# Mutating a nanobody against a four helix bundle protein

Our target is a four helix bundle protein from the FCB group.

Target sequence: MFAYRKLLVYQKALQWLLDVYRLCRTFPDYERFALTSQIRRAAVSVTSNIAEGMSRSSDREVVHFLEISYGSLMEVQSQLEVAQLLNYISKDSLDDVDPKTEEIAKMLSGLKKSKMR

Starting nanobody, numbered sequentially along the chain: QVQLVETGGGLVQAGGSLRLSCAASGRTSDIYFIAWFRQAPGTEREFVALILSSGTPYYADSVKGRFVISRDNDKNMAYLQMNSLKSEDTAIYYCGAKERFSFRRSSNNNLIDYWGQGTQVTVSS

Modelled complex:
Amino acid sequence: MFAYRKLLVYQKALQWLLDVYRLCRTFPDYERFALTSQIRRAAVSVTSNIAEGMSRSSDREVVHFLEISYGSLMEVQSQLEVAQLLNYISKDSLDDVDPKTEEIAKMLSGLKKSKMR
Amino acid sequence: QVQLVETGGGLVQAGGSLRLSCAASGRTSDIYFIAWFRQAPGTEREFVALILSSGTPYYADSVKGRFVISRDNDKNMAYLQMNSLKSEDTAIYYCGAKERFSFRRSSNNNLIDYWGQGTQVTVSS
């Protein structure tokens, strides 16, 4: 019963992670060890840094990991926009993910602010 | 706000080269990538190349191997070196920039946040 599992932003990030992995399936094979792997690594970093931060005892450490998670979220968003420009994913696919990314970003920002008092 | 200004367009013979420059000013720290698009008369604006703030470039298939995009983050400049130019490359070239995701509404489908005024490239045979 890890406390971070009950955290709404973590649950939303896990669902978002599954969506990101699904989108990457449509990328051409020559991206397998380039854009595809980069996106998947950054996406996993979002969830793992939420879990890592929430296991820390000091608010300063929590904020640090939440900032890493937020940066990884922005990286994935930028990379998906590049994928859309390259026609690896449709505009509709990107539009479906955008609000989920925004929601997680707002939740991370709110959580970070709550730890900074 | 970010302002973008393109320079370097002009007339060039087929097989020749041109270098386009895009100067960014204003709140440039929020830029995720700078991109070049082009538009020939009677066509839609088409993607040419982009470069991330990290320096990683991406190209449309039609220009791979001929065009090289680069950037100078200290000067807030992006460059498009266009080599082996063909008449099909004749177009107005636009610099565009994508801002960091800023919690914009899901209904906003515009991938490019800022556009320059464009610079004409004409390739003669």

Everything we say about structure and binding here comes from prediction, and none of it from measurement.

## Round 1: F101L/R104T

We begin in the nanobody's CDR3, with F101L/R104T. The starting design has no reliable pose, so we cannot say what either residue touches. The pair is expected to hurt. The variant finds no reliable pose either, leaving no contacts to explain why, and we keep the starting sequence.

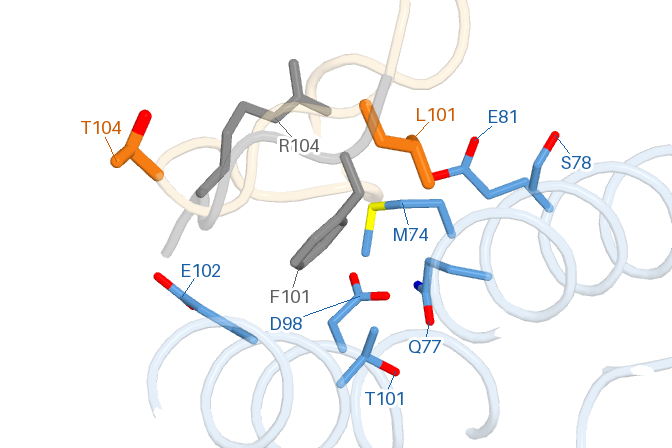
F101L/R104T near target M74, Q77, E81 and D98, with old side chains gray, new ones orange and target residues blue. Each close-up shows one of several predicted models, with close polar atoms joined by dashes; only those that persist from model to model count as bonds in the text.

## Round 2: Y32D/K98R

Next come Y32D in CDR1 and K98R in CDR3, again with no dependable contacts to start from. Predicted binding is improved, and this becomes the running best. Now we have a pose: D32 hydrogen-bonds to target S78, and R98 forms a salt bridge with target E81. These polar links plausibly fix the nanobody's orientation, though we cannot divide the credit.

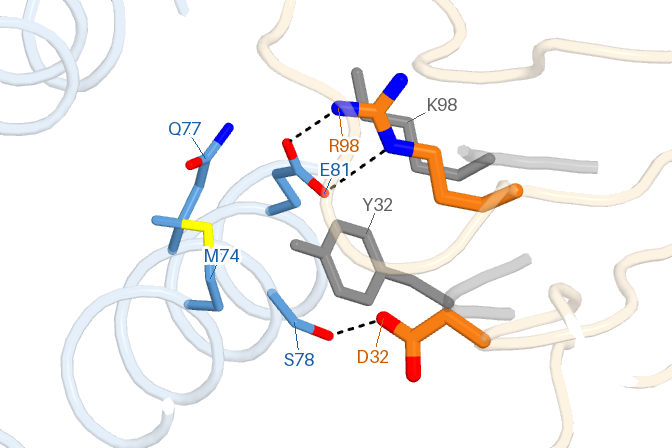
Y32D/K98R with target M74, Q77, S78 and E81.

## Round 3: E99D

E99D shortens an acidic CDR3 residue that has no lasting contact with the target. This is predicted to destabilize the complex, so E99 stays. D99 makes no lasting contact either, while the nanobody's F47 and R98 gain packing against target L86 and E81, respectively. The contacts do not explain the loss.

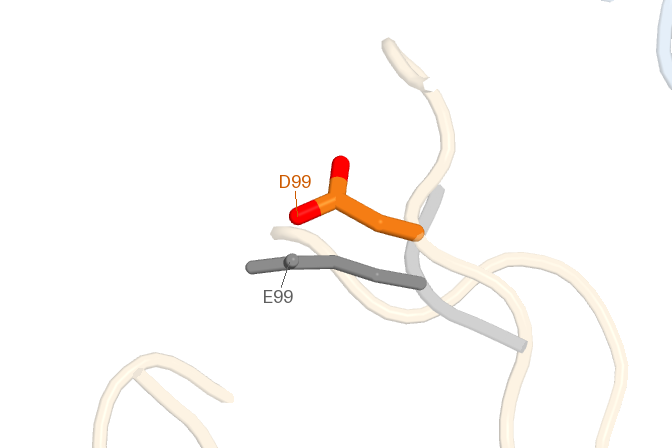
E99D, with no target residue close enough to be drawn.

## Round 4: L52F

Over in CDR2, L52 just grazes target V82. What happens with L52F? Predicted binding is sharply reduced, and we keep leucine. The pose becomes uncertain, perhaps because the ring adds bulk beside target S78 while offering it no polar partner.

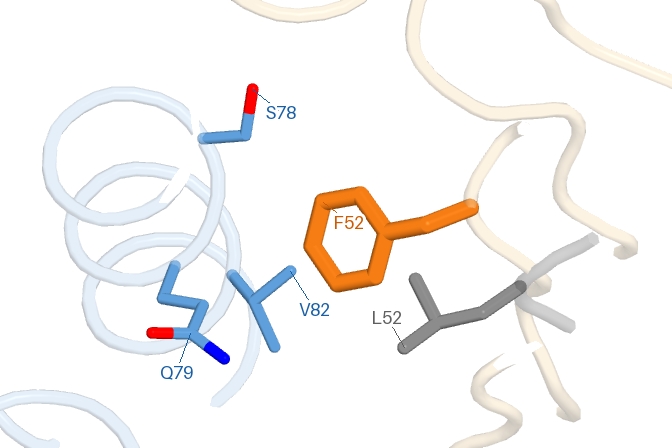
L52F with target S78, Q79 and V82.

## Round 5: D32H/F33Y

D32H/F33Y changes neighbors in CDR1, where D32 hydrogen-bonds to target S78 and F33 rests against target L85. Predicted binding is essentially unchanged, so the running best stands.

H32 keeps the bond and also packs against S78, while Y33 trades L85 for a hydrogen bond to target E81. The nanobody's F101 gains target Y70, but its L50 and L111 lose target L85 and Q84, respectively. The gains and losses seem to cancel.

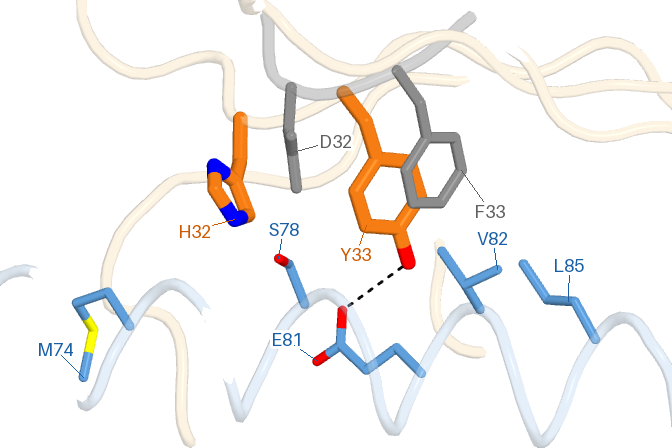
D32H/F33Y with target M74, S78, E81, V82 and L85.

## Round 6: F101L/S102P

In CDR3, F101 lies against target M74, and the backbone of S102 hydrogen-bonds to target Q77. We try F101L/S102P. It is expected to hurt badly, and we discard it. No clear pose survives. Leucine offers methionine less surface, and proline restricts the backbone and removes its amide hydrogen, so either could be responsible.

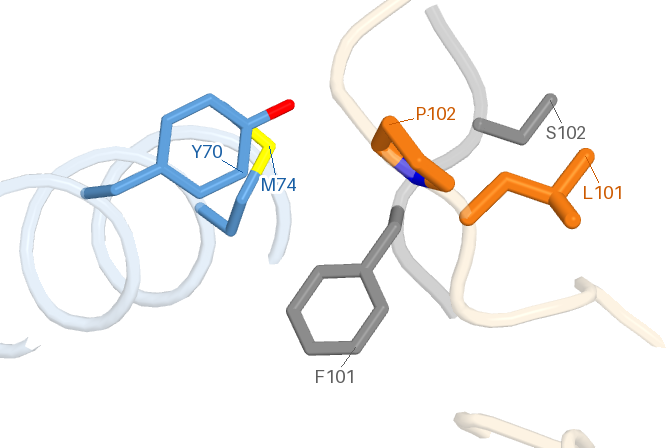
F101L/S102P overlaid on the earlier pose, with target Y70 and M74.

## Round 7: Y59R/L111D

Y59R replaces a CDR2 residue that brushes target L86, and L111D replaces a CDR3 residue nestled among target E81, Q84, L85 and L94. The pair is predicted to destabilize the complex severely, and neither is kept. The pose is lost. I suspect the aspartate, which brings negative charge beside leucines and a glutamate, but arginine may contribute.

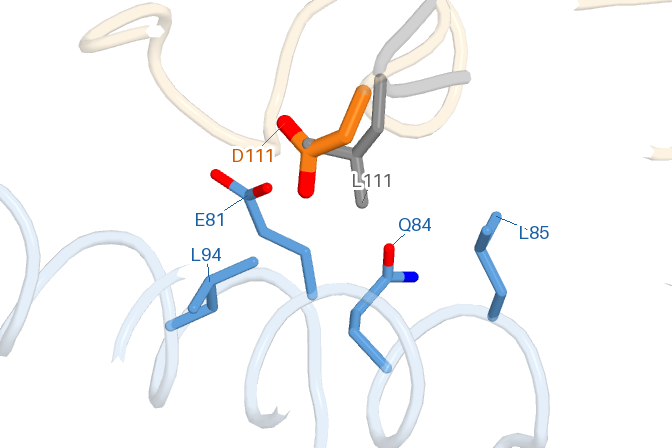
L111D with target E81, Q84, L85 and L94.

## Round 8: L52Y

We return to L52 and its faint contact with target V82, this time with L52Y. The mutation is expected to help, and it joins the running best.

Y52 packs against V82 and hydrogen-bonds to target S78, including its backbone, although the nanobody's L50 loses target L85. Think back to phenylalanine, which differs only by the hydroxyl. That comparison suggests a ring pays off here when it can also bond to S78.

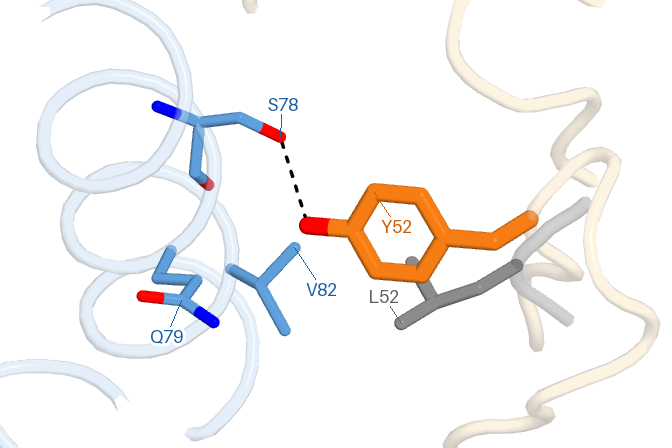
L52Y with target S78, Q79 and V82.

## Round 9: Y52R/S107T

Y52R replaces that tyrosine, with its links to target S78 and V82, and S107T alters a CDR3 residue that skims target K91. Predicted binding stays about the same, so we keep Y52 and S107. R52 still hydrogen-bonds to S78 but gives up the V82 packing, and T107 has no persistent contact. This fits the idea that reaching S78 matters more than having a ring.

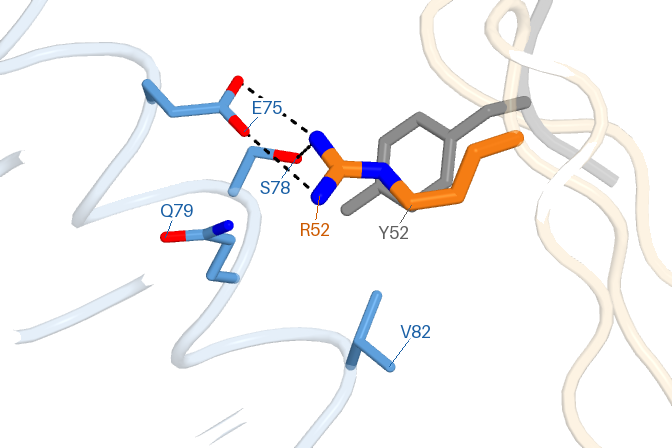
Y52R with target E75, S78, Q79 and V82.

## Round 10: L50A/F103L

Now consider L50A/F103L. L50, in CDR2, sits against target V82, and F103, in CDR3, against target M74, T101 and E102. Predicted binding is greatly reduced, and both mutations are dropped. The variant has no dependable pose. Each mutation shrinks a hydrophobic side chain, so lost packing at either site is a likely cause.

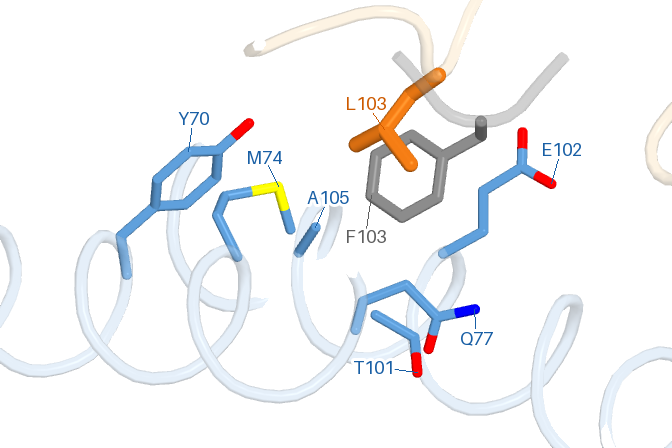
F103L with target Y70, M74, Q77, T101, E102 and A105.

## Round 11: F33Y/L111F

F33Y/L111F enlarges both F33, which now touches target V82 and L85, and L111, which touches target E81, L85 and L94. The combination is expected to hurt a great deal, so the running best holds. We lose the pose. Both residues border L85, so crowding is possible, but this round cannot convict either mutation alone.

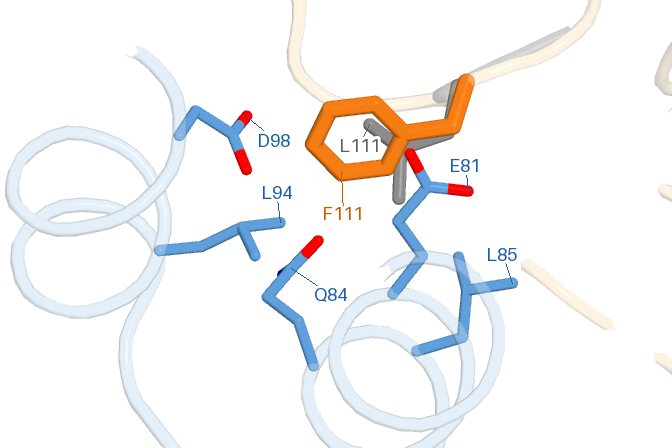
L111F overlaid on the earlier pose, with target E81, Q84, L85, L94 and D98.

## Round 12: F101V/R105W

With F101V/R105W, we change F101, which packs against target M74, and its CDR3 neighbor R105, which forms salt bridges with target D95 and D98. The complex is predicted to be strongly destabilized, and we keep neither. No convincing pose emerges. Valine may cover M74 poorly, and tryptophan cannot replace the positive charge facing those aspartates.

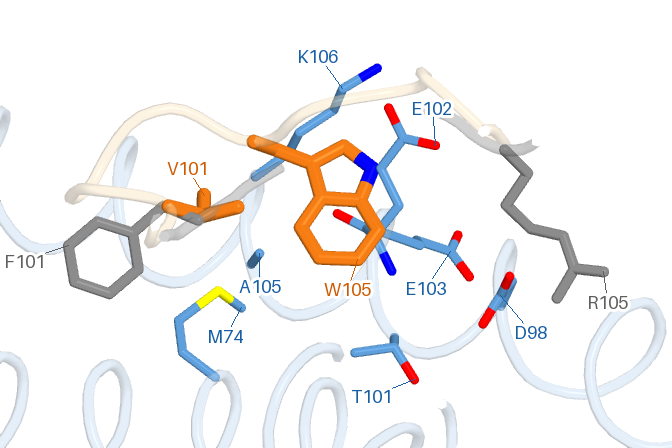
F101V/R105W overlaid on the earlier pose, with target residues including M74, D98, T101 and E102.

## Round 13: L50Q/S102L

L50Q/S102L makes one position polar and another hydrophobic. Beforehand, L50 packs against target V82, and S102 lightly touches target E81. Predicted binding is heavily reduced, so we set the pair aside. The pose is again uncertain. Both may be mismatches: an amide facing valine, and a greasy side chain near glutamate.

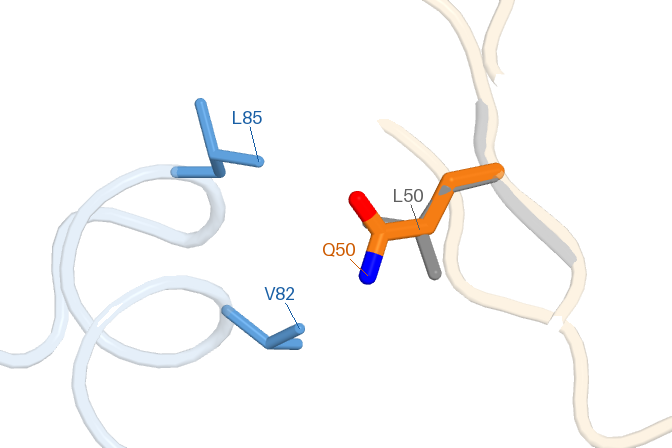
L50Q overlaid on the earlier pose, with target V82 and L85.

## Round 14: F103G/R105P

F103G/R105P changes the ring lying against target M74, T101 and E102, and the arginine paired with target D95 and D98. This is expected to hurt severely, and both original residues stay. The nanobody no longer settles into a pose. Packing and charge disappear together, and glycine and proline may also reshape CDR3.

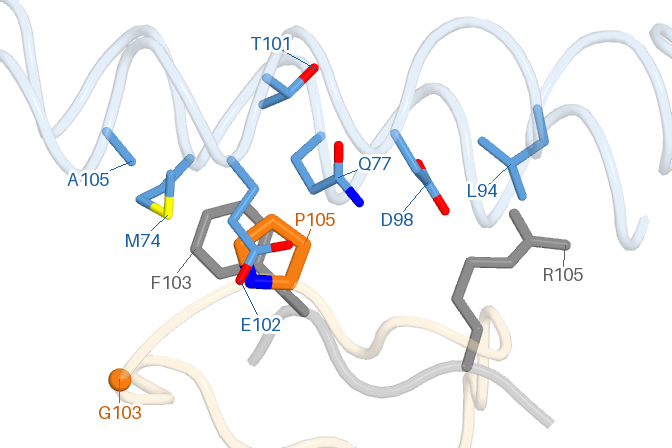
F103G/R105P overlaid on the earlier pose, with target residues including M74, D98, T101 and E102.

## Round 15: N108A/L111F

Here is N108A/L111F, both in CDR3. N108 has no lasting target contact, while L111 meets target E81, L85 and L94. The pair is predicted to stabilize the complex, and it becomes the running best.

F111 keeps those contacts and adds target Q84, while A108 still makes no steady contact. The nanobody's R98 and S107 also gain packing against target S78 and K91, respectively. The ring probably fills its site better, though alanine could help indirectly. Notice that L111F fared very differently alongside F33Y, so its value appears to depend on context.

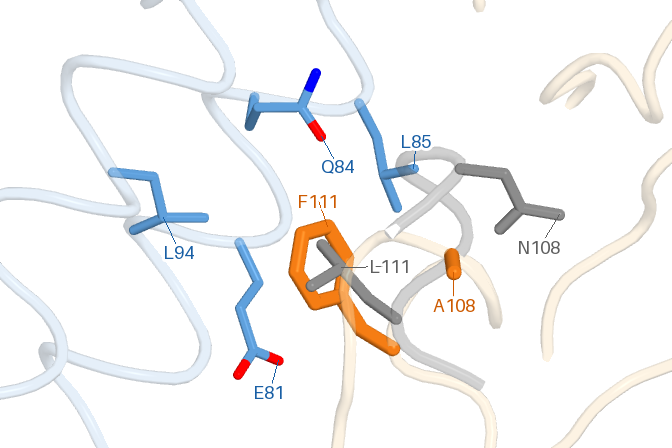
N108A/L111F with target E81, Q84, L85 and L94.

## Round 16: Y52F/F111I

Y52F/F111I changes Y52, which bonds to target S78 and packs against V82, and F111, which covers target E81, Q84, L85 and L94. Predicted binding is markedly reduced, and we decline both.

F52 keeps V82 but loses the hydrogen bond, and I111 keeps the ring's partners. The nanobody's F33 gains target L85, while R98 and S107 lose their recent packing. The missing hydroxyl echoes round 4, though isoleucine may share the blame.

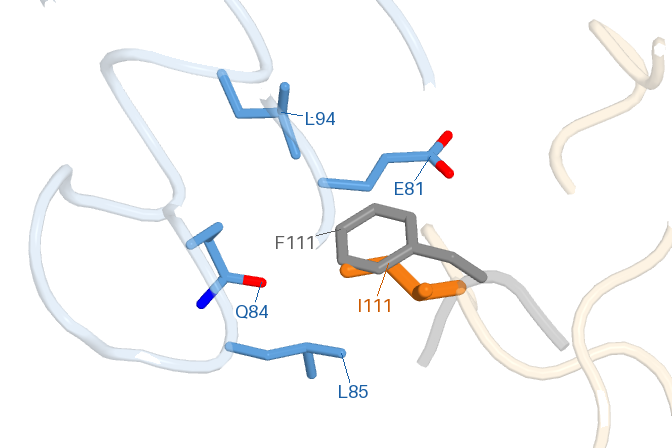
F111I with target E81, Q84, L85 and L94.

## Round 17: F33Y/F111I

In F33Y/F111I, we change F33, packed against target V82, and F111, still among target E81, Q84, L85 and L94. This is predicted to destabilize the complex substantially, so the running best stays.

The pose shifts. Y33 only grazes V82, I111 retains just E81, and the nanobody's R98 and S107 again lose their packing. The hydrophobic core of the interface seems to loosen, through either mutation or both.

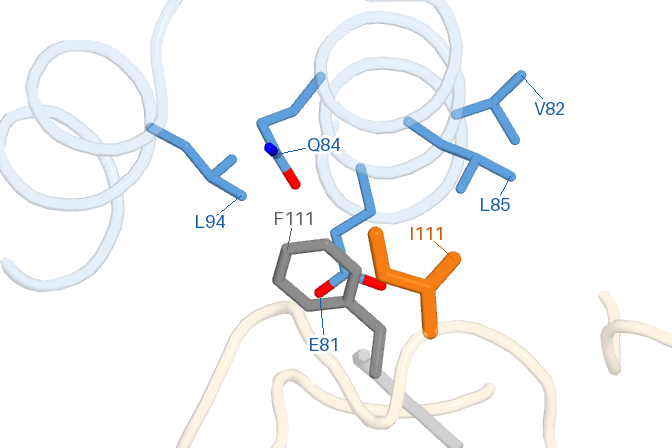
F111I with target E81, V82, Q84, L85 and L94.

## What this target wants

Our best design overall comes from round 15 and carries Y32D/L52Y/K98R/N108A/L111F. Its predicted binding is greatly improved over the start, and its interface is confidently modelled.

Final sequence: QVQLVETGGGLVQAGGSLRLSCAASGRTSDIDFIAWFRQAPGTEREFVALIYSSGTPYYADSVKGRFVISRDNDKNMAYLQMNSLKSEDTAIYYCGARERFSFRRSSANNFIDYWGQGTQVTVSS

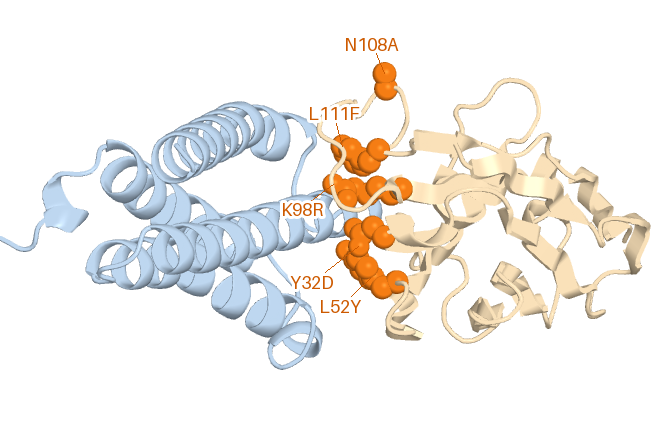
The whole final complex, with the target pale blue, the nanobody pale orange and side chains that differ from the start as orange spheres.

So what do the predictions favor? First, polar partners for target S78 and E81. The nanobody's D32 and Y52 hydrogen-bond to S78, and its R98 pairs with E81. Histidine at 32 and arginine at 52 appear tolerated, each tested alongside another mutation.

Second, they favor hydrophobic cover. The nanobody's F33, L50 and Y52 meet target V82, its framework F37 and F47 meet target L85, and F111 spans target E81, Q84, L85 and L94. The rings of F101 and F103 flank target M74. Nanobody Y58, reaching target L35, Q38, V82 and L86, and K64, bonding to target Y30, also take part but are untested.

Finally, the predictions argue against phenylalanine at nanobody position 52 and aspartate at 99. With less certainty, because these mutations come in pairs, they discourage shrinking F101 or F103, making L50 small or polar, replacing S102 with proline or leucine, removing the charge of R105, and putting aspartate or isoleucine at 111.